A tyrosine, set in a helix rich in arginine and lysine, marked the site where a 92-residue minibinder was modelled against the FAD assembly factor SdhE from Pelagibacterium. Nothing was measured in the laboratory: every structure was predicted, and every outcome reflects a computed assessment of the interface.

Target sequence: MTDPQSIEMRRKRALYRAQHRGTQEMDILIGGFVADHLDTLDAEMLDRLEALMDHEETDLQAWLMGQSAIPDNTDRDLIDTIRNHKISQN

Starting binder: DNFGNDALLYSLMSMFLKAAIKYLKENYPKTAKDVEKELGDLLKKGEISDKDLLKIARIFKKHLSKKQRKELYDNDFDIFFDHLEEVEKRLQ

A model of the two together, with the target as the first chain:
Amino acid sequence: MTDPQSIEMRRKRALYRAQHRGTQEMDILIGGFVADHLDTLDAEMLDRLEALMDHEETDLQAWLMGQSAIPDNTDRDLIDTIRNHKISQN
Amino acid sequence: DNFGNDALLYSLMSMFLKAAIKYLKENYPKTAKDVEKELGDLLKKGEISDKDLLKIARIFKKHLSKKQRKELYDNDFDIFFDHLEEVEKRLQ
């Protein structure tokens, strides 16, 4: 079966993944973004979030925390959106 | 030791079980038949308990080869199998 899961299951799975990154800082950063947008995530945004969260955790952390440059072949706009969401919550 | 994740996880486990059976029916129909037969009424339950998850873990371990389990794990069932393994360890 390659039929996508229901949008509801995809949203809940994305939230679970975002909240279980292995460090509290990453859980809050990505988890907070996904939680705040949960009911508005469409299939395209879920595709982007799933791909983002498939990156190696140390790479993703370095990009999101501003510790290294964001590569051209990654979803820079989504990374920037997540970072800016955290800043706006403070 | 953060709180707040158990309700979401158990909602997902019920959804994952149904999705895993659907995947097996399409890709491994003999395995699906054996798994469904042993699951019985567990497929119809609204809420799945830890004891139910232990039964599910044992059924999937009995009937899926290591290769089939890895294939599902790599196809978005990672959370499902990770939690089944945790339940087995906890409730031995």

In the starting model, the binder's first helix laid Leu8, Leu9, Leu12, Met15, Phe16 and Ala19 along the target from Glu8 to Tyr16. The binder's Asp76, in a loop, and Asp78, in its fifth helix, formed salt bridges with target Arg13, while its Ile79 rested on target Tyr16. Each mutant carried replacements in the binder and was compared with the working design, the best obtained up to that point.

The D34K mutant ranked about level with the starting design and was not kept. Position 34 lay in the binder's second helix, where neither aspartate nor lysine made steady contact with the target. The charge reversal was probably too far from the interface to matter.

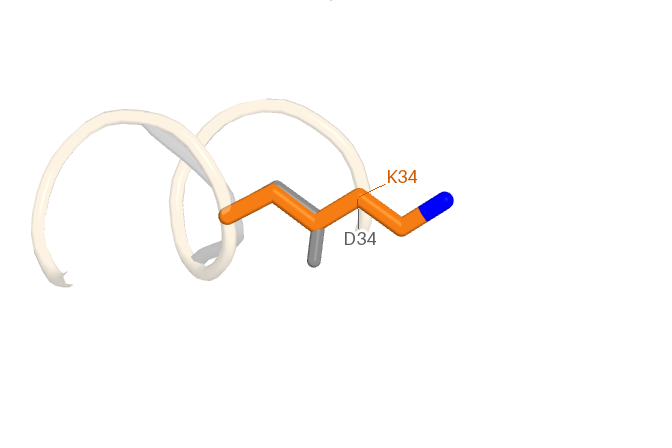
D34K, with no target residue near enough to draw; close-ups show the old side chain in gray, the new one in orange and target residues in blue. Each close-up shows one of several predicted models, with close polar atoms joined by dashes; the text counts only contacts that most of the models share.

M15F and I79S together gave a predicted gain, and this mutant became the working design. Binder Phe15 lay against target Glu8, Met9 and Lys12, as the methionine had, and the smaller Ser79 still touched target Tyr16. The pose shifted, adding contacts from binder Leu12 to target Leu15 and from binder Phe16 to target Lys12 and Tyr16. A rigid ring may suit the surface formed by methionine and the hydrocarbon stems of glutamate and lysine, but the gain could not be assigned to either replacement alone.

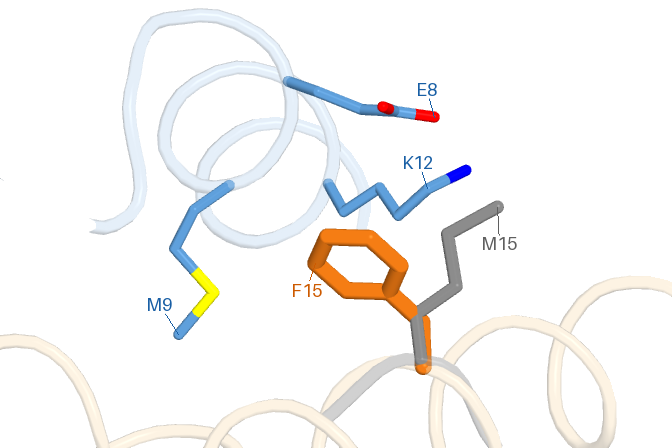
M15F near target Glu8, Met9 and Lys12, with the old binder laid onto the new pose.

With F15Q, the design ranked far worse, so the phenylalanine stayed. Its ring had covered target Glu8, Met9 and Lys12, whereas the glutamine mutant could not be placed on the target with confidence. A flexible, polar amide was presumably a poor substitute for that broad nonpolar face.

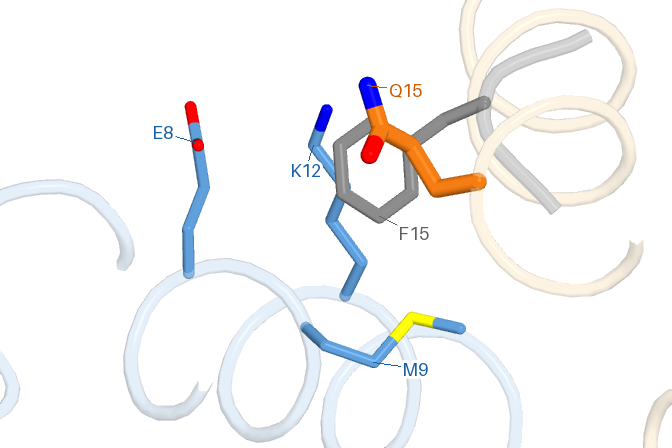
F15Q beside target Glu8, Met9 and Lys12.

D76Y left the ranking essentially unchanged and was not adopted. In the working design, the binder's loop aspartate packed against target Arg13. Tyrosine kept that contact and also reached target Pro4, Gln5, Met9 and Arg10, while binder Lys22 came to touch target Thr2. The loop could evidently accommodate a large ring, but a wider footprint did not in itself make a better design.

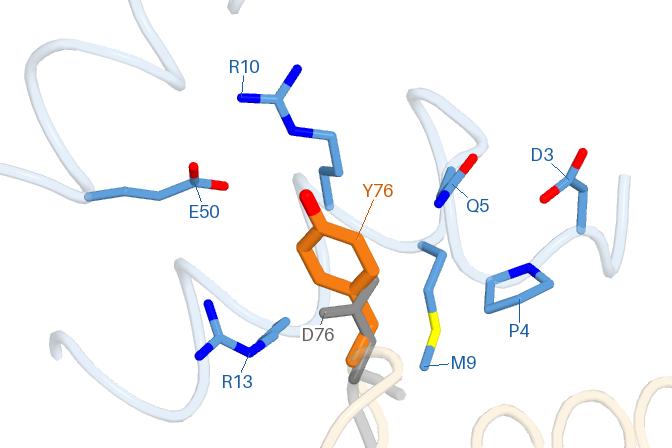
D76Y among target residues including Pro4, Gln5, Met9, Arg10 and Arg13.

Combining F15N with D82V produced a large predicted loss, and both were discarded. Binder Phe15 had rested on target Glu8, Met9 and Lys12, and Asp82, in the fifth helix, had only grazed target Tyr16. No reliable arrangement emerged for the mutant. Putting a short, polar side chain at position 15 was a plausible cause, given the glutamine result, although the valine may have contributed.

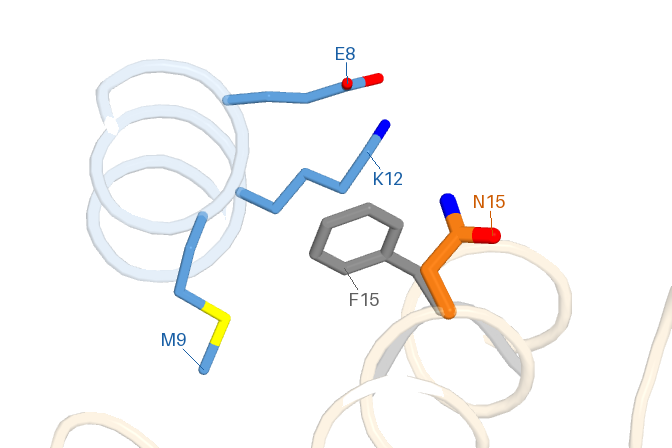
F15N, laid onto the earlier design's pose, near target Glu8, Met9 and Lys12.

The mutant carrying L12Y and F15L ranked far below the working design and was dropped. Binder Leu12 had nestled among target Lys12, Leu15 and Tyr16, one helical turn from the Phe15 ring, and the model lost confidence in the complex once both were changed. Tyrosine may have crowded the first site, or leucine may have covered too little of the second; the two effects were not separated.

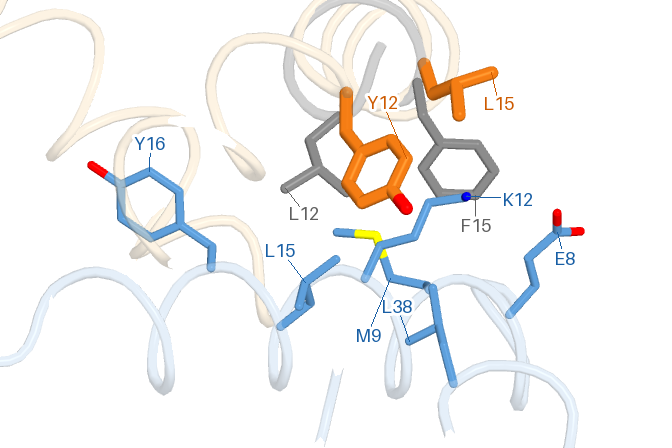
L12Y and F15L, laid onto the earlier design's pose, with target residues including Glu8, Met9, Lys12, Leu15 and Tyr16.

For D76M, the result was a large predicted loss, and the aspartate was retained. It had lain against target Arg13, but the methionine mutant had no dependable pose. Loss of the negative charge could not be the whole reason, since uncharged tyrosine had been tolerated here. The contacts did not explain the difference.

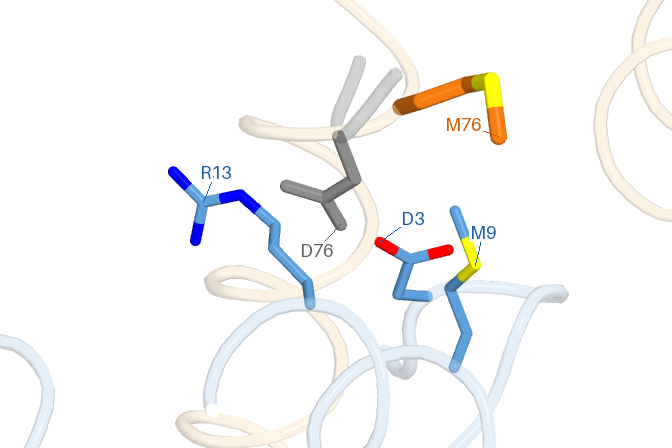
D76M, laid onto the earlier design's pose, near target Asp3, Met9 and Arg13.

The S79V mutant ranked better and took over as the working design. Serine, in the binder's fifth helix, had touched target Tyr16, and valine packed against both Tyr16 and Arg13, although binder Phe16 lost its own contact with the tyrosine. A compact nonpolar side chain probably suited the space between the aromatic ring and the arginine stem better than a hydroxyl did. Valine was never compared directly with the original isoleucine.

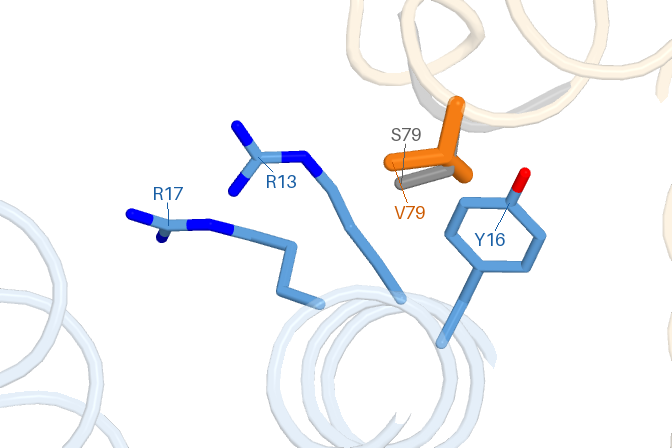
S79V beside target Arg13, Tyr16 and Arg17.

F3Y paired with D78N ranked far worse, and neither was carried forward. Binder Phe3, in a loop near the amino terminus, had no lasting contact with the target, whereas Asp78 formed a salt bridge with target Arg13. The mutant's placement was uncertain. Asparagine has nearly the shape of aspartate but lacks its charge, making loss of the ion pair the likelier explanation, though it was not tested alone.

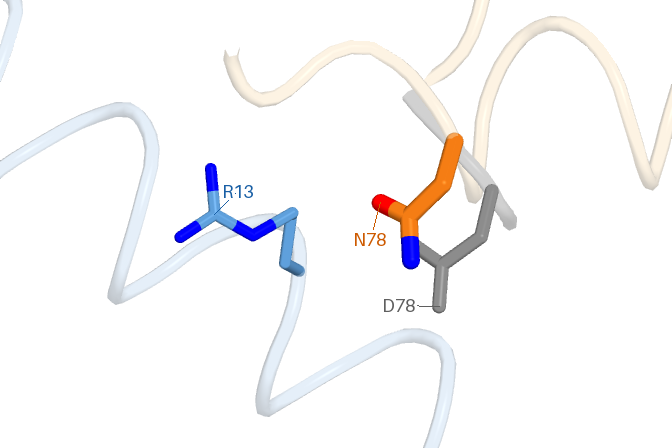
D78N next to target Arg13.

A mutant with F16Q and E26L showed a large predicted loss and was set aside. Binder Phe16 had packed against target Met9, Lys12 and Arg13, while Glu26, farther along the first helix, had no steady partner on the target. No convincing complex was obtained. Removing a ring from the middle of the interface probably mattered more, but an effect of the leucine could not be excluded.

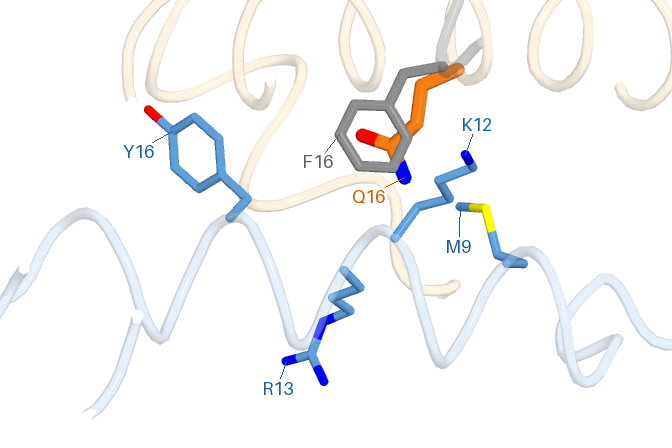
F16Q, laid onto the earlier design's pose, with target Met9, Lys12, Arg13 and Tyr16.

L9T brought a predicted gain and joined Phe15 and Val79 in the working design. The leucine, early in the binder's first helix, had leaned on target Tyr16. Threonine instead packed against target His20, in the loop beyond the target helix, and formed a hydrogen bond with it, while binder Phe16 regained contact with target Tyr16. This edge of the site appeared to suit a small polar residue that could pair with the histidine.

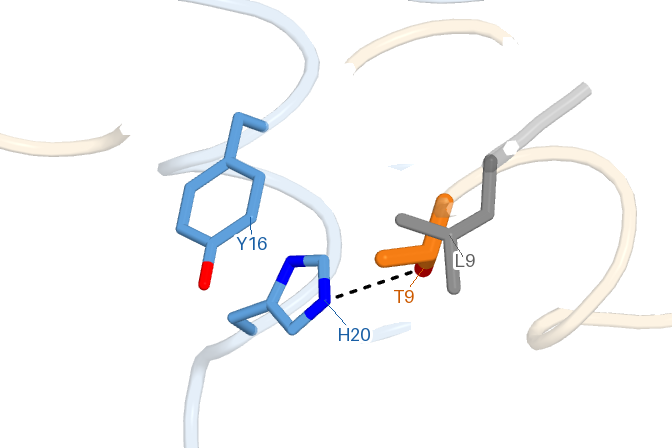
L9T near target Tyr16 and His20.

When L12H was combined with K22L, the design ranked far worse, and both replacements were rejected. Binder Leu12 had sat against target Lys12, Leu15 and Tyr16, and binder Lys22 had made no consistent contact. The mutant could not be positioned reliably. Like tyrosine before it, histidine put a ring bearing polar atoms where leucine had been, suggesting a preference for an aliphatic side chain, although neither replacement was examined singly.

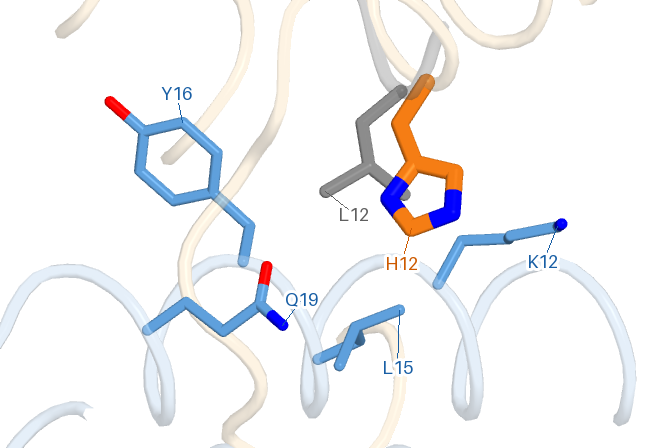
L12H, laid onto the earlier design's pose, among target Lys12, Leu15, Tyr16 and Gln19.

Y23V and D78P jointly caused a large predicted loss and were not retained. Binder Tyr23 had packed against target Pro4, and Asp78 had paired with target Arg13. The mutant adopted a different pose, with Val23 just brushing target Gln24 and Pro78 resting on target Thr23. Proline removes the charge and can disturb a helix, and valine has less reach than tyrosine, so either might have displaced the binder.

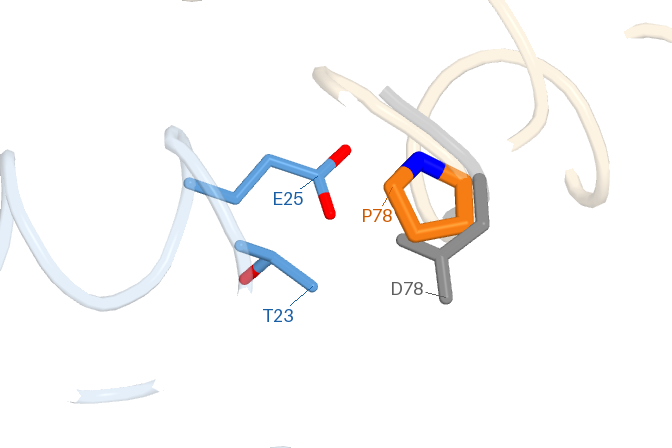
D78P near target Thr23 and Glu25, with the old binder laid onto the new pose.

The double replacement F15Q and F16M ranked far worse, leaving the working design as it was. The two binder rings had together covered target Glu8, Met9, Lys12, Arg13 and Tyr16. In a shifted pose, Gln15 hydrogen-bonded to target Lys12 and Met16 touched only target Arg13. Binder Leu12 moved from target Leu15 and Tyr16 toward Arg13, and binder Asp76 lost its contact with that arginine. New contacts from binder Thr9 to target Tyr16 and a hydrogen bond from binder Ser11 to target Lys12 apparently could not make up for the lost packing.

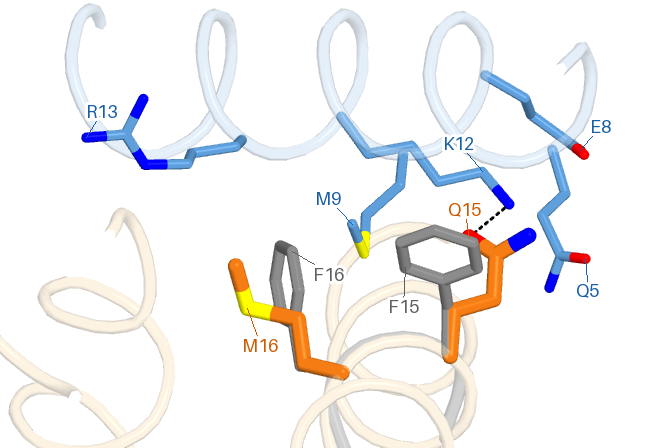
F15Q and F16M, with the old binder laid onto the new pose, near target Gln5, Glu8, Met9, Lys12 and Arg13.

F15M, which restored the starting residue, led to a large predicted loss and was not kept. Where phenylalanine had spanned target Glu8, Met9 and Lys12, methionine reached only Lys12. Nonpolar character alone therefore seemed insufficient in this design, and the breadth and rigidity of the ring probably counted too.

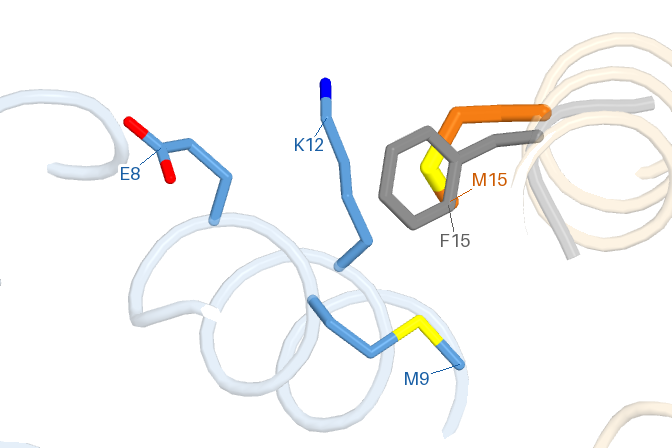
F15M with target Glu8, Met9 and Lys12.

The F15T mutant ranked far worse than the working design and was discarded. Threonine gave up the ring's contacts with target Glu8 and Met9 and only skimmed Lys12. It was probably too short to cover this patch, in keeping with the poor showing of every other substitute for Phe15.

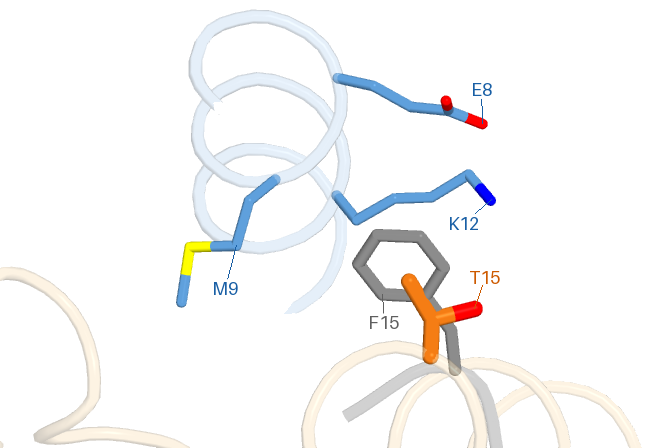
F15T facing target Glu8, Met9 and Lys12.

K22S gave neither a predicted gain nor a loss, and the lysine was left in place. Neither side chain at this position in the binder's first helix engaged the target steadily, so there was presumably little at the interface to disturb.

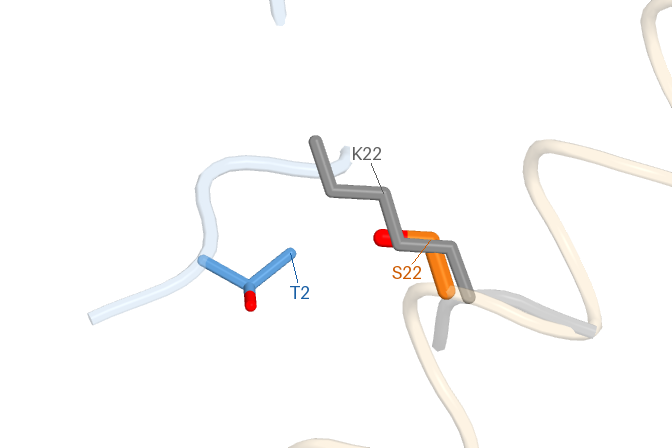
K22S near target Thr2.

The best design overall was the one obtained with L9T. It differed from the start by L9T, M15F and I79V, ranked far better, and had a confidently predicted interface.

Final binder: DNFGNDALTYSLMSFFLKAAIKYLKENYPKTAKDVEKELGDLLKKGEISDKDLLKIARIFKKHLSKKQRKELYDNDFDVFFDHLEEVEKRLQ

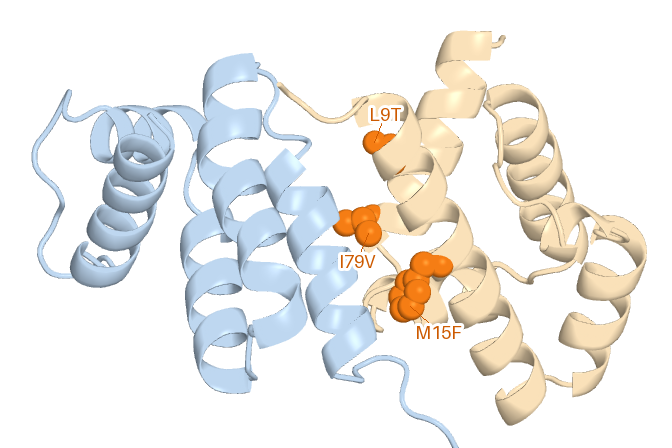
The final complex, with the target in pale blue, the binder in pale orange and the side chains that differ from the start as orange spheres.

For this target, the predictions favored a nonpolar core with polar partners around it. The best-supported preference was phenylalanine at binder position 15, over target Glu8, Met9 and Lys12. Beside it, binder Phe16 covered target Met9, Lys12, Arg13 and Tyr16, and binder Leu12 met target Lys12, Leu15 and Tyr16. A compact nonpolar valine was preferred to serine at binder position 79, against target Arg13 and Tyr16, and a hydrogen-bonding threonine to leucine at position 9, facing target His20. Binder Asp78 supplied a negative charge for target Arg13. The final interface also included binder Leu8 on target Leu15 and Gln19, binder Tyr23 and Phe77 on target Pro4, and a hydrogen bond from binder His83 to target Tyr16.

The predictions argued against smaller, more flexible or polar side chains at binder position 15, and against methionine at position 76, where aspartate and tyrosine ranked alike. They also disfavored polar rings at position 12, removal of the ring at 16 and loss of the charge at 78, although that evidence came only from paired replacements. Single replacements away from the interface, at binder positions 22 and 34, offered no predicted gain.